# Nanobody variants against a lumazine-binding protein

The target was a lumazine-binding protein from Pseudomonadota.

Target sequence: MTSINEFELLYDIVQDYFDGLHYGDVEKLRSIFHADAFLKAPGSRRSLEQWLSAVASRPVPSQQGRSYDFKLLSIEVIKDQAMVKLECPLFEHRYIDFLGLLKEDGCWKIVTKMYTDLKAE

Starting nanobody, numbered sequentially along the chain: EVQLVESGGGVVQPGGSLRLSCAASGFTIDNYFMYWYRQAAGIERELIASIAPLDQAYYVDSVKGRFTISRDNSENTMYLQMNSLRAEDTGLYYCAARNLINPGAPDPLYWGQGTLVTVSS

Folding the sequences together gives this model.
């Protein structure tokens, strides 16, 4: 039986997430999220497609000369559950993203994103 | 030039211990997945342990609890502490590395030449 290291799969998703943000790659972002995923912050609830529309309509960080400064801060995997914490500097924001993932039918997908902007004060 | 060089193999009695080292040159290991594979005579090379960039370790069932993978980024070296060795642990031990820029390709990019471990009474 060939086993797959779940951390390798999740690191690949994190890389796709960072690339999706940096290059404004909506299709790459859509591919790693569950279609029913929600993005949440205090006072804000957005569906995946609402969020992807915002990504598609905003300036693209790579085209604006922004540095690729995303960081994986922590990752936890228990069976078919994963939680990932990321630092995502985007323009004048410095987001901390908490991504919740489920493994279903052999595939990891992001089912929730909770986030805060460290610079929103 | 990229190189991975294993050392620390030898002959040991059942129940004994060995510590393998994998020294890397030509790249820094801190952003790589690093692996130990084992090949017994007449069978395919099998993954036995891996370590992710944030030091999350993975082990196959046959070595879990007996082997410990670790690395020292300042020495650019990965280790395998092997305890409670058994006759079936005999084989060539290879280190390997995969960088994060090749997502979706689980096979390691770089390989060492191997170090022989013989467990015999």
């Amino acid at each position: 039986m060939t086993s797959i290291n779940e951390f390798e799969l999740l690191y690949d998703i994190v890389q796709d997430y960072f690339d999706g943000l940096h290059y404004g790659d909506v299709e790459k972002l859509r591919s790693i999220f569950h279609a029913d995923a929600f993005l949440k912050a205090p006072g804000s609830r957005r569906s995946l497609e609402q969020w992807l529309s915002a990504v598609a309509s905003r300036p693209v960080p790579s085209q604006q000369g922004r540095s690729y400064d995303f960081k994986l801060l922590s990752i936890e995997v228990i069976k078919d559950q994963a939680m990932v914490k990321l630092e995502c500097p985007l323009f004048e924001h410095r987001y901390i993203d908490f991504l919740g993932l489920l493994k279903e039918d052999g595939c990891w997908k992001i089912v929730t994103k909770m986030y805060t902007d460290l610079k929103a004060e | 030039e990229v190189q991975l060089v294993e050392s620390g193999g030898g002959v040991v009695q059942p129940g004994g211990s060995l510590r393998l080292s994998c020294a890397a040159s030509g790249f820094t290991i801190d952003n790589y997945f690093m692996y130990w594979y084992r090949q017994a005579a007449g069978i395919e090379r099998e993954l036995i342990a891996s370590i992710a960039p944030l030091d999350q370790a993975y082990y196959v069932d046959s070595v879990k609890g007996r082997f410990t993978i670790s690395r020292d980024n300042s020495e650019n070296t990965m280790y395998l502490q092997m305890n409670s060795l058994r006759a079936e642990d005999t084989g060539l031990y290879y280190c390997a590395a995969r960088n994060l820029i090749n997502p979706g390709a689980p096979d390691p990019l770089y390989w060492g030449q191997g170090t022989l471990v013989t467990v015999s009474s």

All structures and effects reported here were computed predictions, not measurements.

(1) Given I101L+D107R, the mutant was expected to far surpass the starting nanobody in binding the target. Neither original CDR3 residue had a steady contact. L101 packed against target Y11, V14, F18 and L72 and made a backbone hydrogen bond to target Q15, while R107 lay against Q15 and formed a salt bridge with target D19. Hydrophobic burial and charge pairing could both have contributed, and the mutant became the current lead.

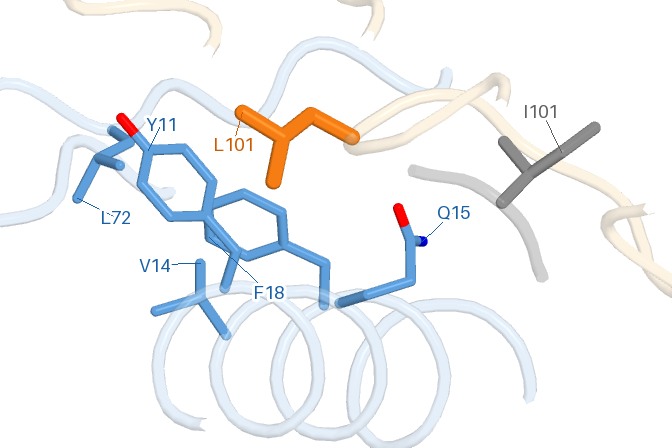
I101L near target Y11, V14, Q15, F18 and L72 (blue), with the old side chain (gray) overlaid on the pose of the new (orange). Dashes in these pictures mark polar contacts in a single prediction; the description keeps to bonds found in a majority of the models.

(2) The swap N102R loosened the binder's predicted hold on the target. This CDR3 position kept its backbone hydrogen bond to target Q15, and the longer, charged side chain added no contact of its own. The contacts did not explain the decline, and the current lead was retained.

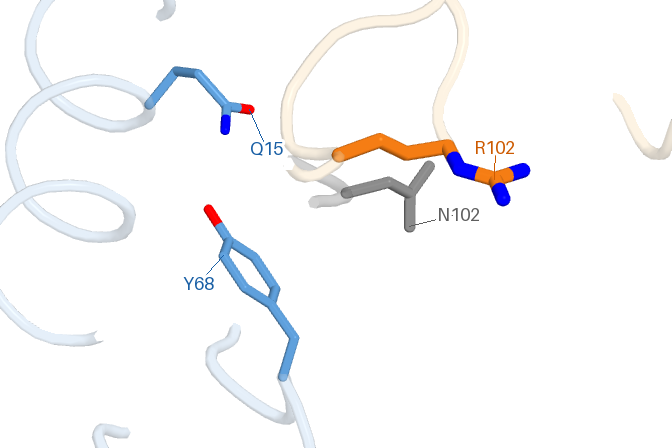
N102R beside target Q15 and Y68.

(3) Relative to the current lead, L101I was predicted to disfavor complex formation. Restoring isoleucine removed the packing against target Y11, V14, F18 and L72 and the backbone bond to target Q15. This reversal isolated a contribution from leucine, which was kept; branching farther from the backbone probably suited this hydrophobic patch better.

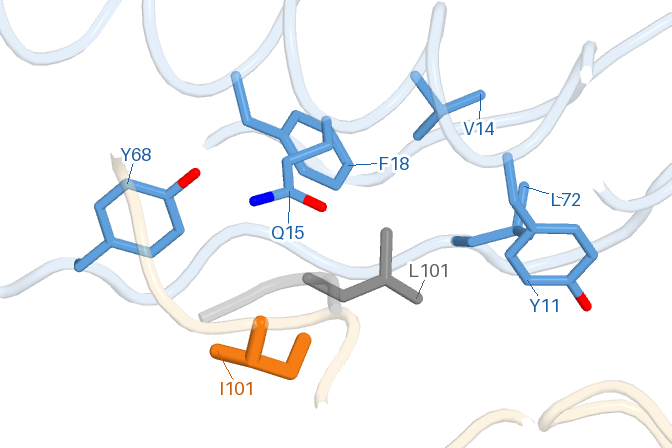
L101I among target Y11, V14, Q15, F18 and L72.

(4) For Q56K, modelled binding showed a large regression from the current lead. In CDR2, Q56 had rested against target F7 and Y11 and hydrogen-bonded to the latter. The mutant could not be placed reliably on the target and was dropped. A positive charge may have been poorly tolerated on this aromatic surface.

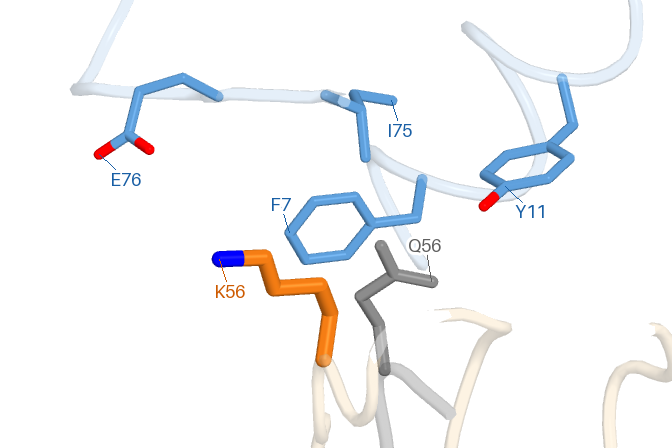
Q56K with target F7, Y11, I75 and E76.

(5) With A52D+R107H, the mutant was expected to fall far short of the current lead in binding. A52 in CDR2 had touched target Y11, and R107 had paired with target D19. No dependable pose emerged, and neither swap was kept. A carboxylate against the aromatic ring or loss of the salt bridge could have been responsible.

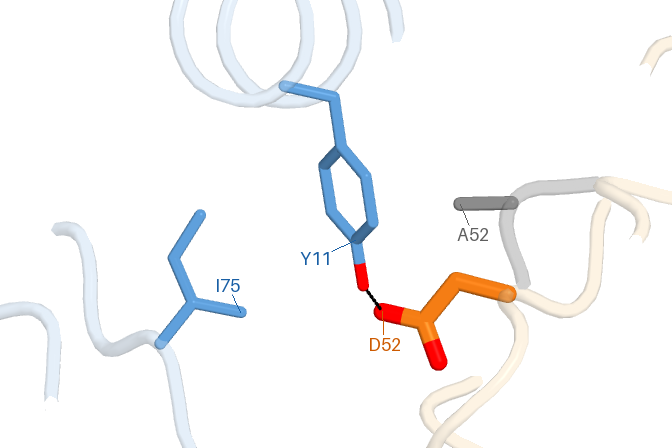
A52D near target Y11 and I75.

(6) The effect of Y58F+N102G was a tighter predicted hold on the target. In CDR2, F58 kept the packing against target loop residues S3, I4 and N5 but gave up a hydrogen bond to the S3 backbone. G102 preserved the backbone bond to target Q15. Nearby, binder L100 gained packing against target Y11, and binder R107 a hydrogen bond to Q15. Glycine may have let CDR3 settle, although neither swap was tested alone. Both entered the current lead.

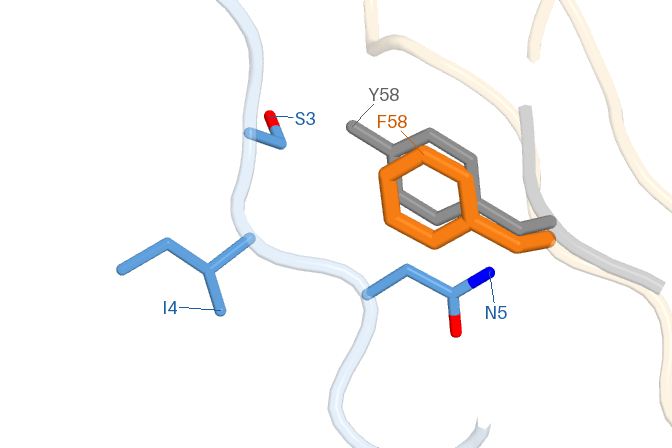
Y58F beside target S3, I4 and N5.

(7) Compared with the current lead, F33I+F58Y was predicted to strongly disfavor complex formation. F33 in CDR1 had covered target helix residues F7, E8 and Y11, whereas isoleucine reached only E8. Y58 regained its bond to the target S3 backbone, and binder L101 lost target V14. Reduced aromatic packing was a plausible cause, though not an isolated one, and the pair was discarded.

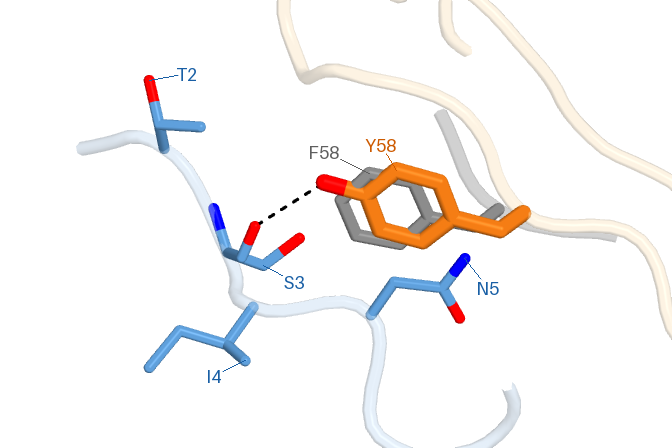
F58Y beside target T2, S3, I4 and N5.

(8) Y35H+R98Y marked a large step back from the current lead in computed binding. Binder Y35 (CDR1) had hydrogen-bonded to target E8, and R98 (CDR3) had formed salt bridges with target E8 and D12. H35 only grazed E8, and Y98 found no stable partner, which probably left this acidic stretch of helix poorly compensated. Neither swap was kept.

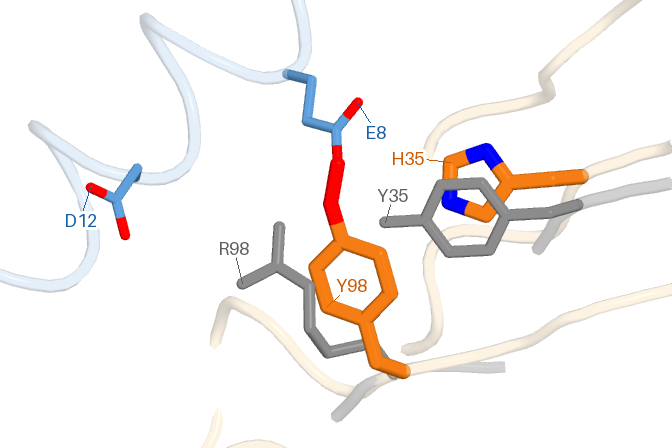
Y35H+R98Y with target E8 and D12.

(9) Given Q56L+P103R, the mutant was expected to bind far less well than the current lead. Q56 had hydrogen-bonded to target Y11, and P103 in CDR3 had leaned on target loop residue Y68. Leucine cannot make that side-chain bond and arginine lacks proline's rigidity, but with no reliable pose these explanations remained conjecture. The current lead stood.

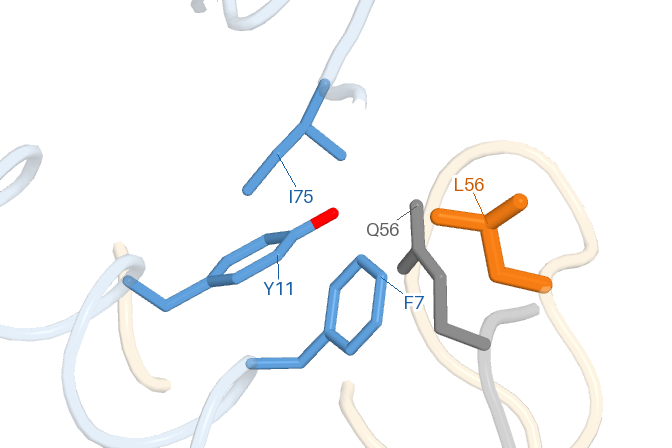
Q56L near target F7, Y11 and I75.

(10) The swaps L101I+P103G made the predicted hold looser. I101 kept the backbone bond to target Q15 but none of leucine's packing, and G103 only brushed target Y23 and Y68. Binder G102 and R107 also lost their hydrogen bonds to Q15. The result agreed with mutant 3, leaving the glycine's own effect unclear, and the pair was set aside.

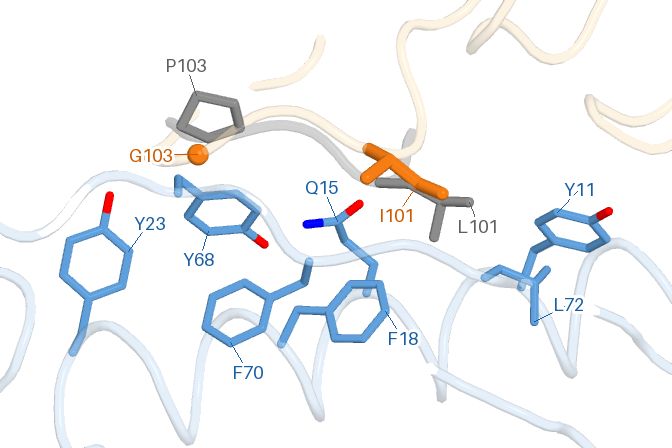
L101I+P103G among target Y11, Q15, F18, Y23, Y68 and L72.

(11) Relative to the current lead, F58H+G102W strongly disfavored complex formation in the model. H58 kept the packing against target S3, I4 and N5 and bonded to the S3 backbone. W102 lost the backbone bond to target Q15, and its neighbor L101 came away from target Y11, V14 and L72. The bulky indole may have displaced CDR3, although a cost from histidine could not be excluded. Both were dropped.

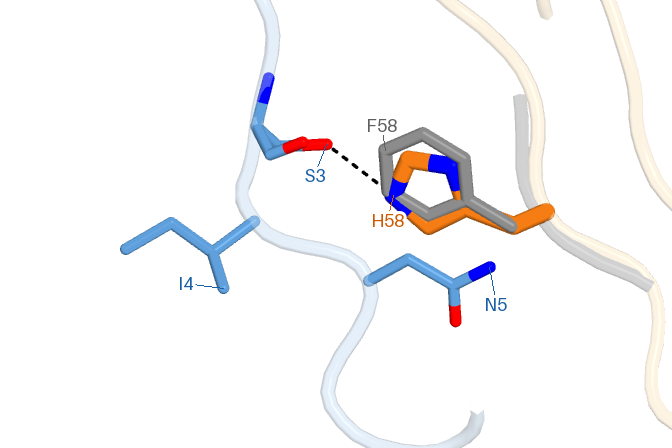
F58H beside target S3, I4 and N5.

(12) For F33E, predicted binding regressed sharply from the current lead. Glutamate kept none of the ring's contacts with target F7, E8 and Y11. Binder Y35 and S50 also lost their hydrogen bonds to target E8 and N5, respectively, and new contacts elsewhere did not compensate. Repulsion from E8 probably compounded the lost packing, and F33 was retained.

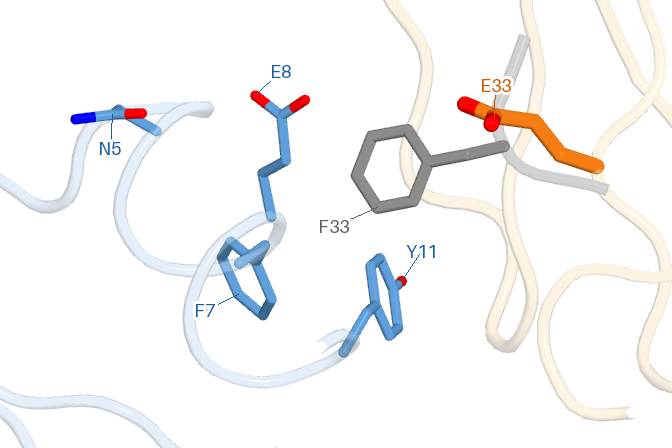
F33E with target N5, F7, E8 and Y11.

(13) With L100V, the mutant was expected to surpass the current lead in binding. The smaller CDR3 residue still packed against target Y11, and the backbone bonds to target Q15 shifted from binder L101 and G102 to N99 and V100. L101 lost its contact with target F18. Compact, β-branched valine may have favored a better backbone path along the helix, and this mutant became the current lead.

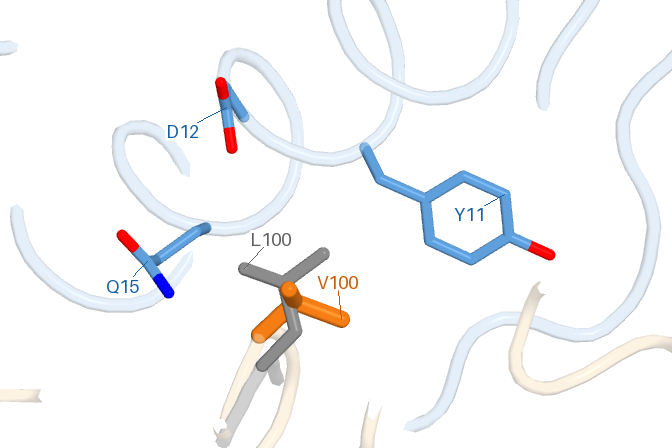
L100V near target Y11, D12 and Q15.

(14) The effect of P53V+V100F was a much looser predicted hold. V53 in CDR2 touched target Y11 as proline had, while F100 spread over target Y11, V14, Q15 and L72. Binder N99, however, lost its backbone bond to Q15. That loss, or the removal of proline's constraint, may have outweighed the added packing. Neither swap was carried forward.

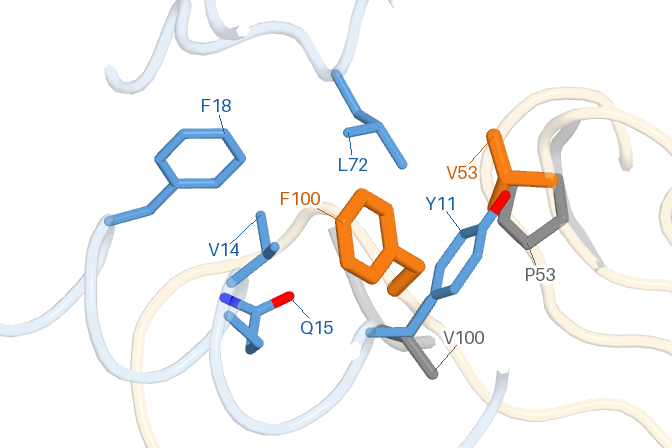
P53V+V100F among target Y11, V14, Q15, F18 and L72.

(15) Against the current lead, F33N+R98Y was predicted to greatly disfavor complex formation. The swaps removed both the ring that had covered target E8 and Y11 and the charge that had paired with target E8 and D12. The mutant's placement was too uncertain to assign new contacts, but the outcome matched earlier losses involving these positions. The current lead was unchanged.

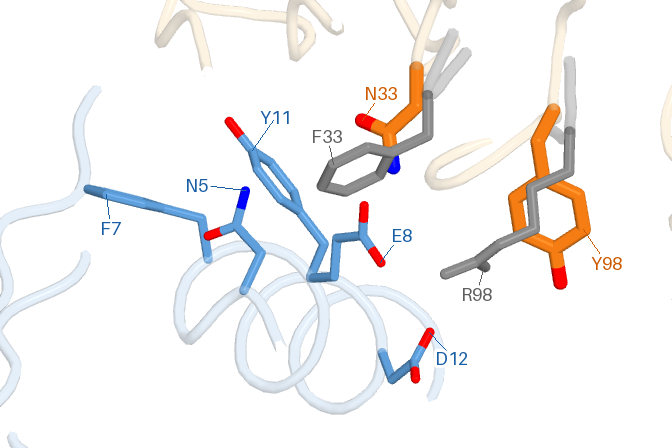
F33N+R98Y with target F7, E8, Y11 and D12.

(16) Q56W+R98H gave a large regression from the current lead in modelled binding. W56 lay against target F7 and I75 but lacked the hydrogen bond to target Y11. H98 made no lasting contact, and binder F33 and Y35 also let go of target E8. Histidine, shorter and mostly neutral, probably could not replace arginine, though the two swaps were not separated. Both were discarded.

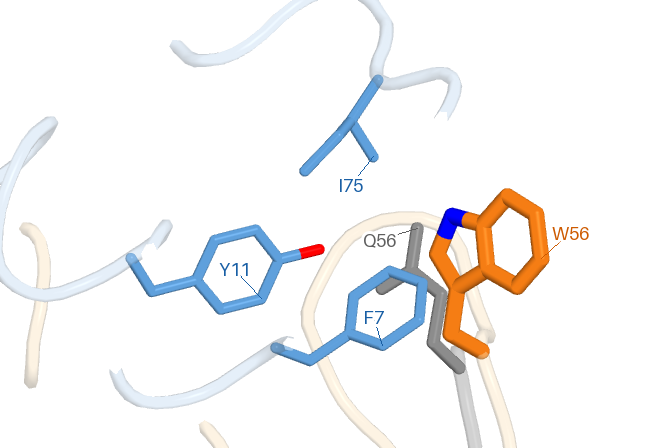
Q56W near target F7, Y11 and I75.

(17) Given S50Y+R107S, the mutant was expected to fall far short of the current lead in binding. In CDR2, Y50 traded serine's hydrogen bond to target N5 for one to the target I4 backbone and packing against target F7, while binder F58 lost target S3 and N5. S107 reached neither Q15 nor D19 of the target. Crowding at one site and a missing salt bridge at the other were both plausible causes, and the current lead stood.

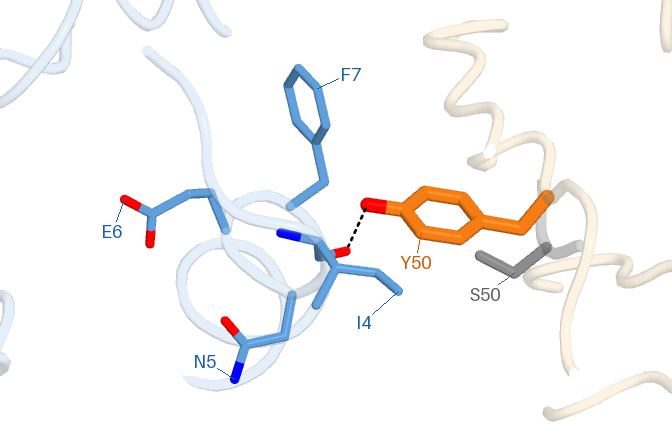
S50Y beside target I4, N5, E6 and F7.

(18) The swaps S50K+V100W greatly loosened the predicted hold. K50 exchanged the bond to target N5 for contact with target I4 and a salt bridge with target E8. W100 covered target Y11, V14, Q15 and L72, but binder positions 99 and 100 lost their backbone bonds to Q15, and binder Q56 and L101 no longer packed against Y11. The larger side chains seemed to gain contacts at their neighbors' expense, and neither was kept.

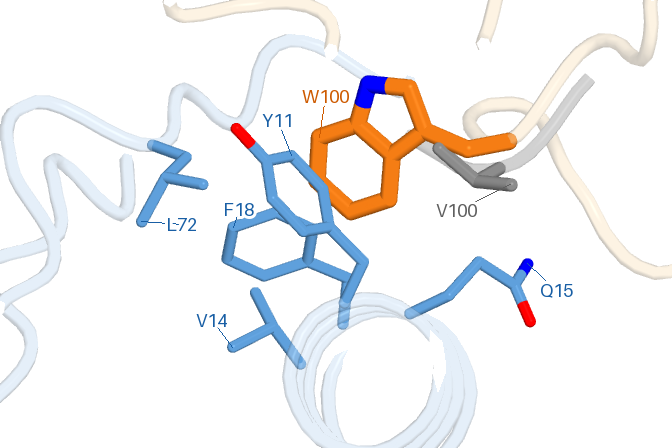
V100W among target Y11, V14, Q15, F18 and L72.

The best design overall was mutant 13, carrying Y58F+L100V+I101L+N102G+D107R. Its interface was modelled with confidence, and it was predicted to bind far better than the starting nanobody.

Final sequence: EVQLVESGGGVVQPGGSLRLSCAASGFTIDNYFMYWYRQAAGIERELIASIAPLDQAFYVDSVKGRFTISRDNSENTMYLQMNSLRAEDTGLYYCAARNVLGPGAPRPLYWGQGTLVTVSS

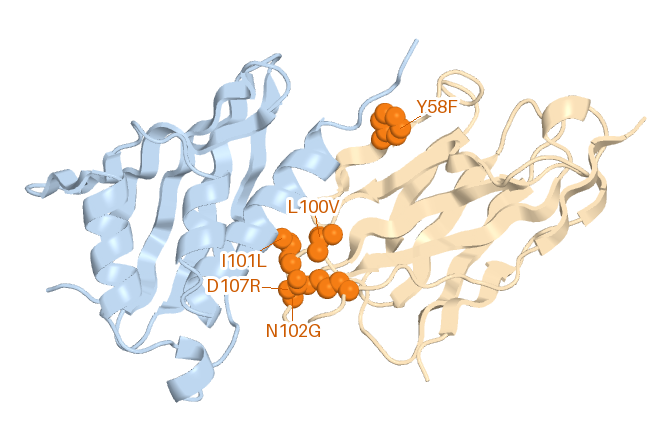
The final complex, with the target pale blue, the binder pale orange and side chains differing from the start as orange spheres.

The predictions favored a binder that surrounded target Y11 and matched the acidic residues of the same helical face. Around Y11, this meant aromatic F33, compact A52 and P53, a backbone bond from L54 and a neutral, hydrogen-bonding Q56. Leucine outperformed isoleucine at binder position 101, extending the packing to target V14 and L72. Binder R98, supported by Y35, met target E8 and also paired with target D12, while binder R107 paired with target D19. The preferred CDR3 had valine at 100 and glycine at 102, with the loop's backbone bonded to target Q15, and small, polar S50 and aromatic F58 met the target's N-terminal loop.

The predictions disfavored glutamate at binder position 33, lysine at 56 and arginine at 102. On the less direct evidence of paired swaps, they also disfavored replacing R98 or R107 and adding bulk at 50, 100 or 102, even where the larger side chain made new contacts.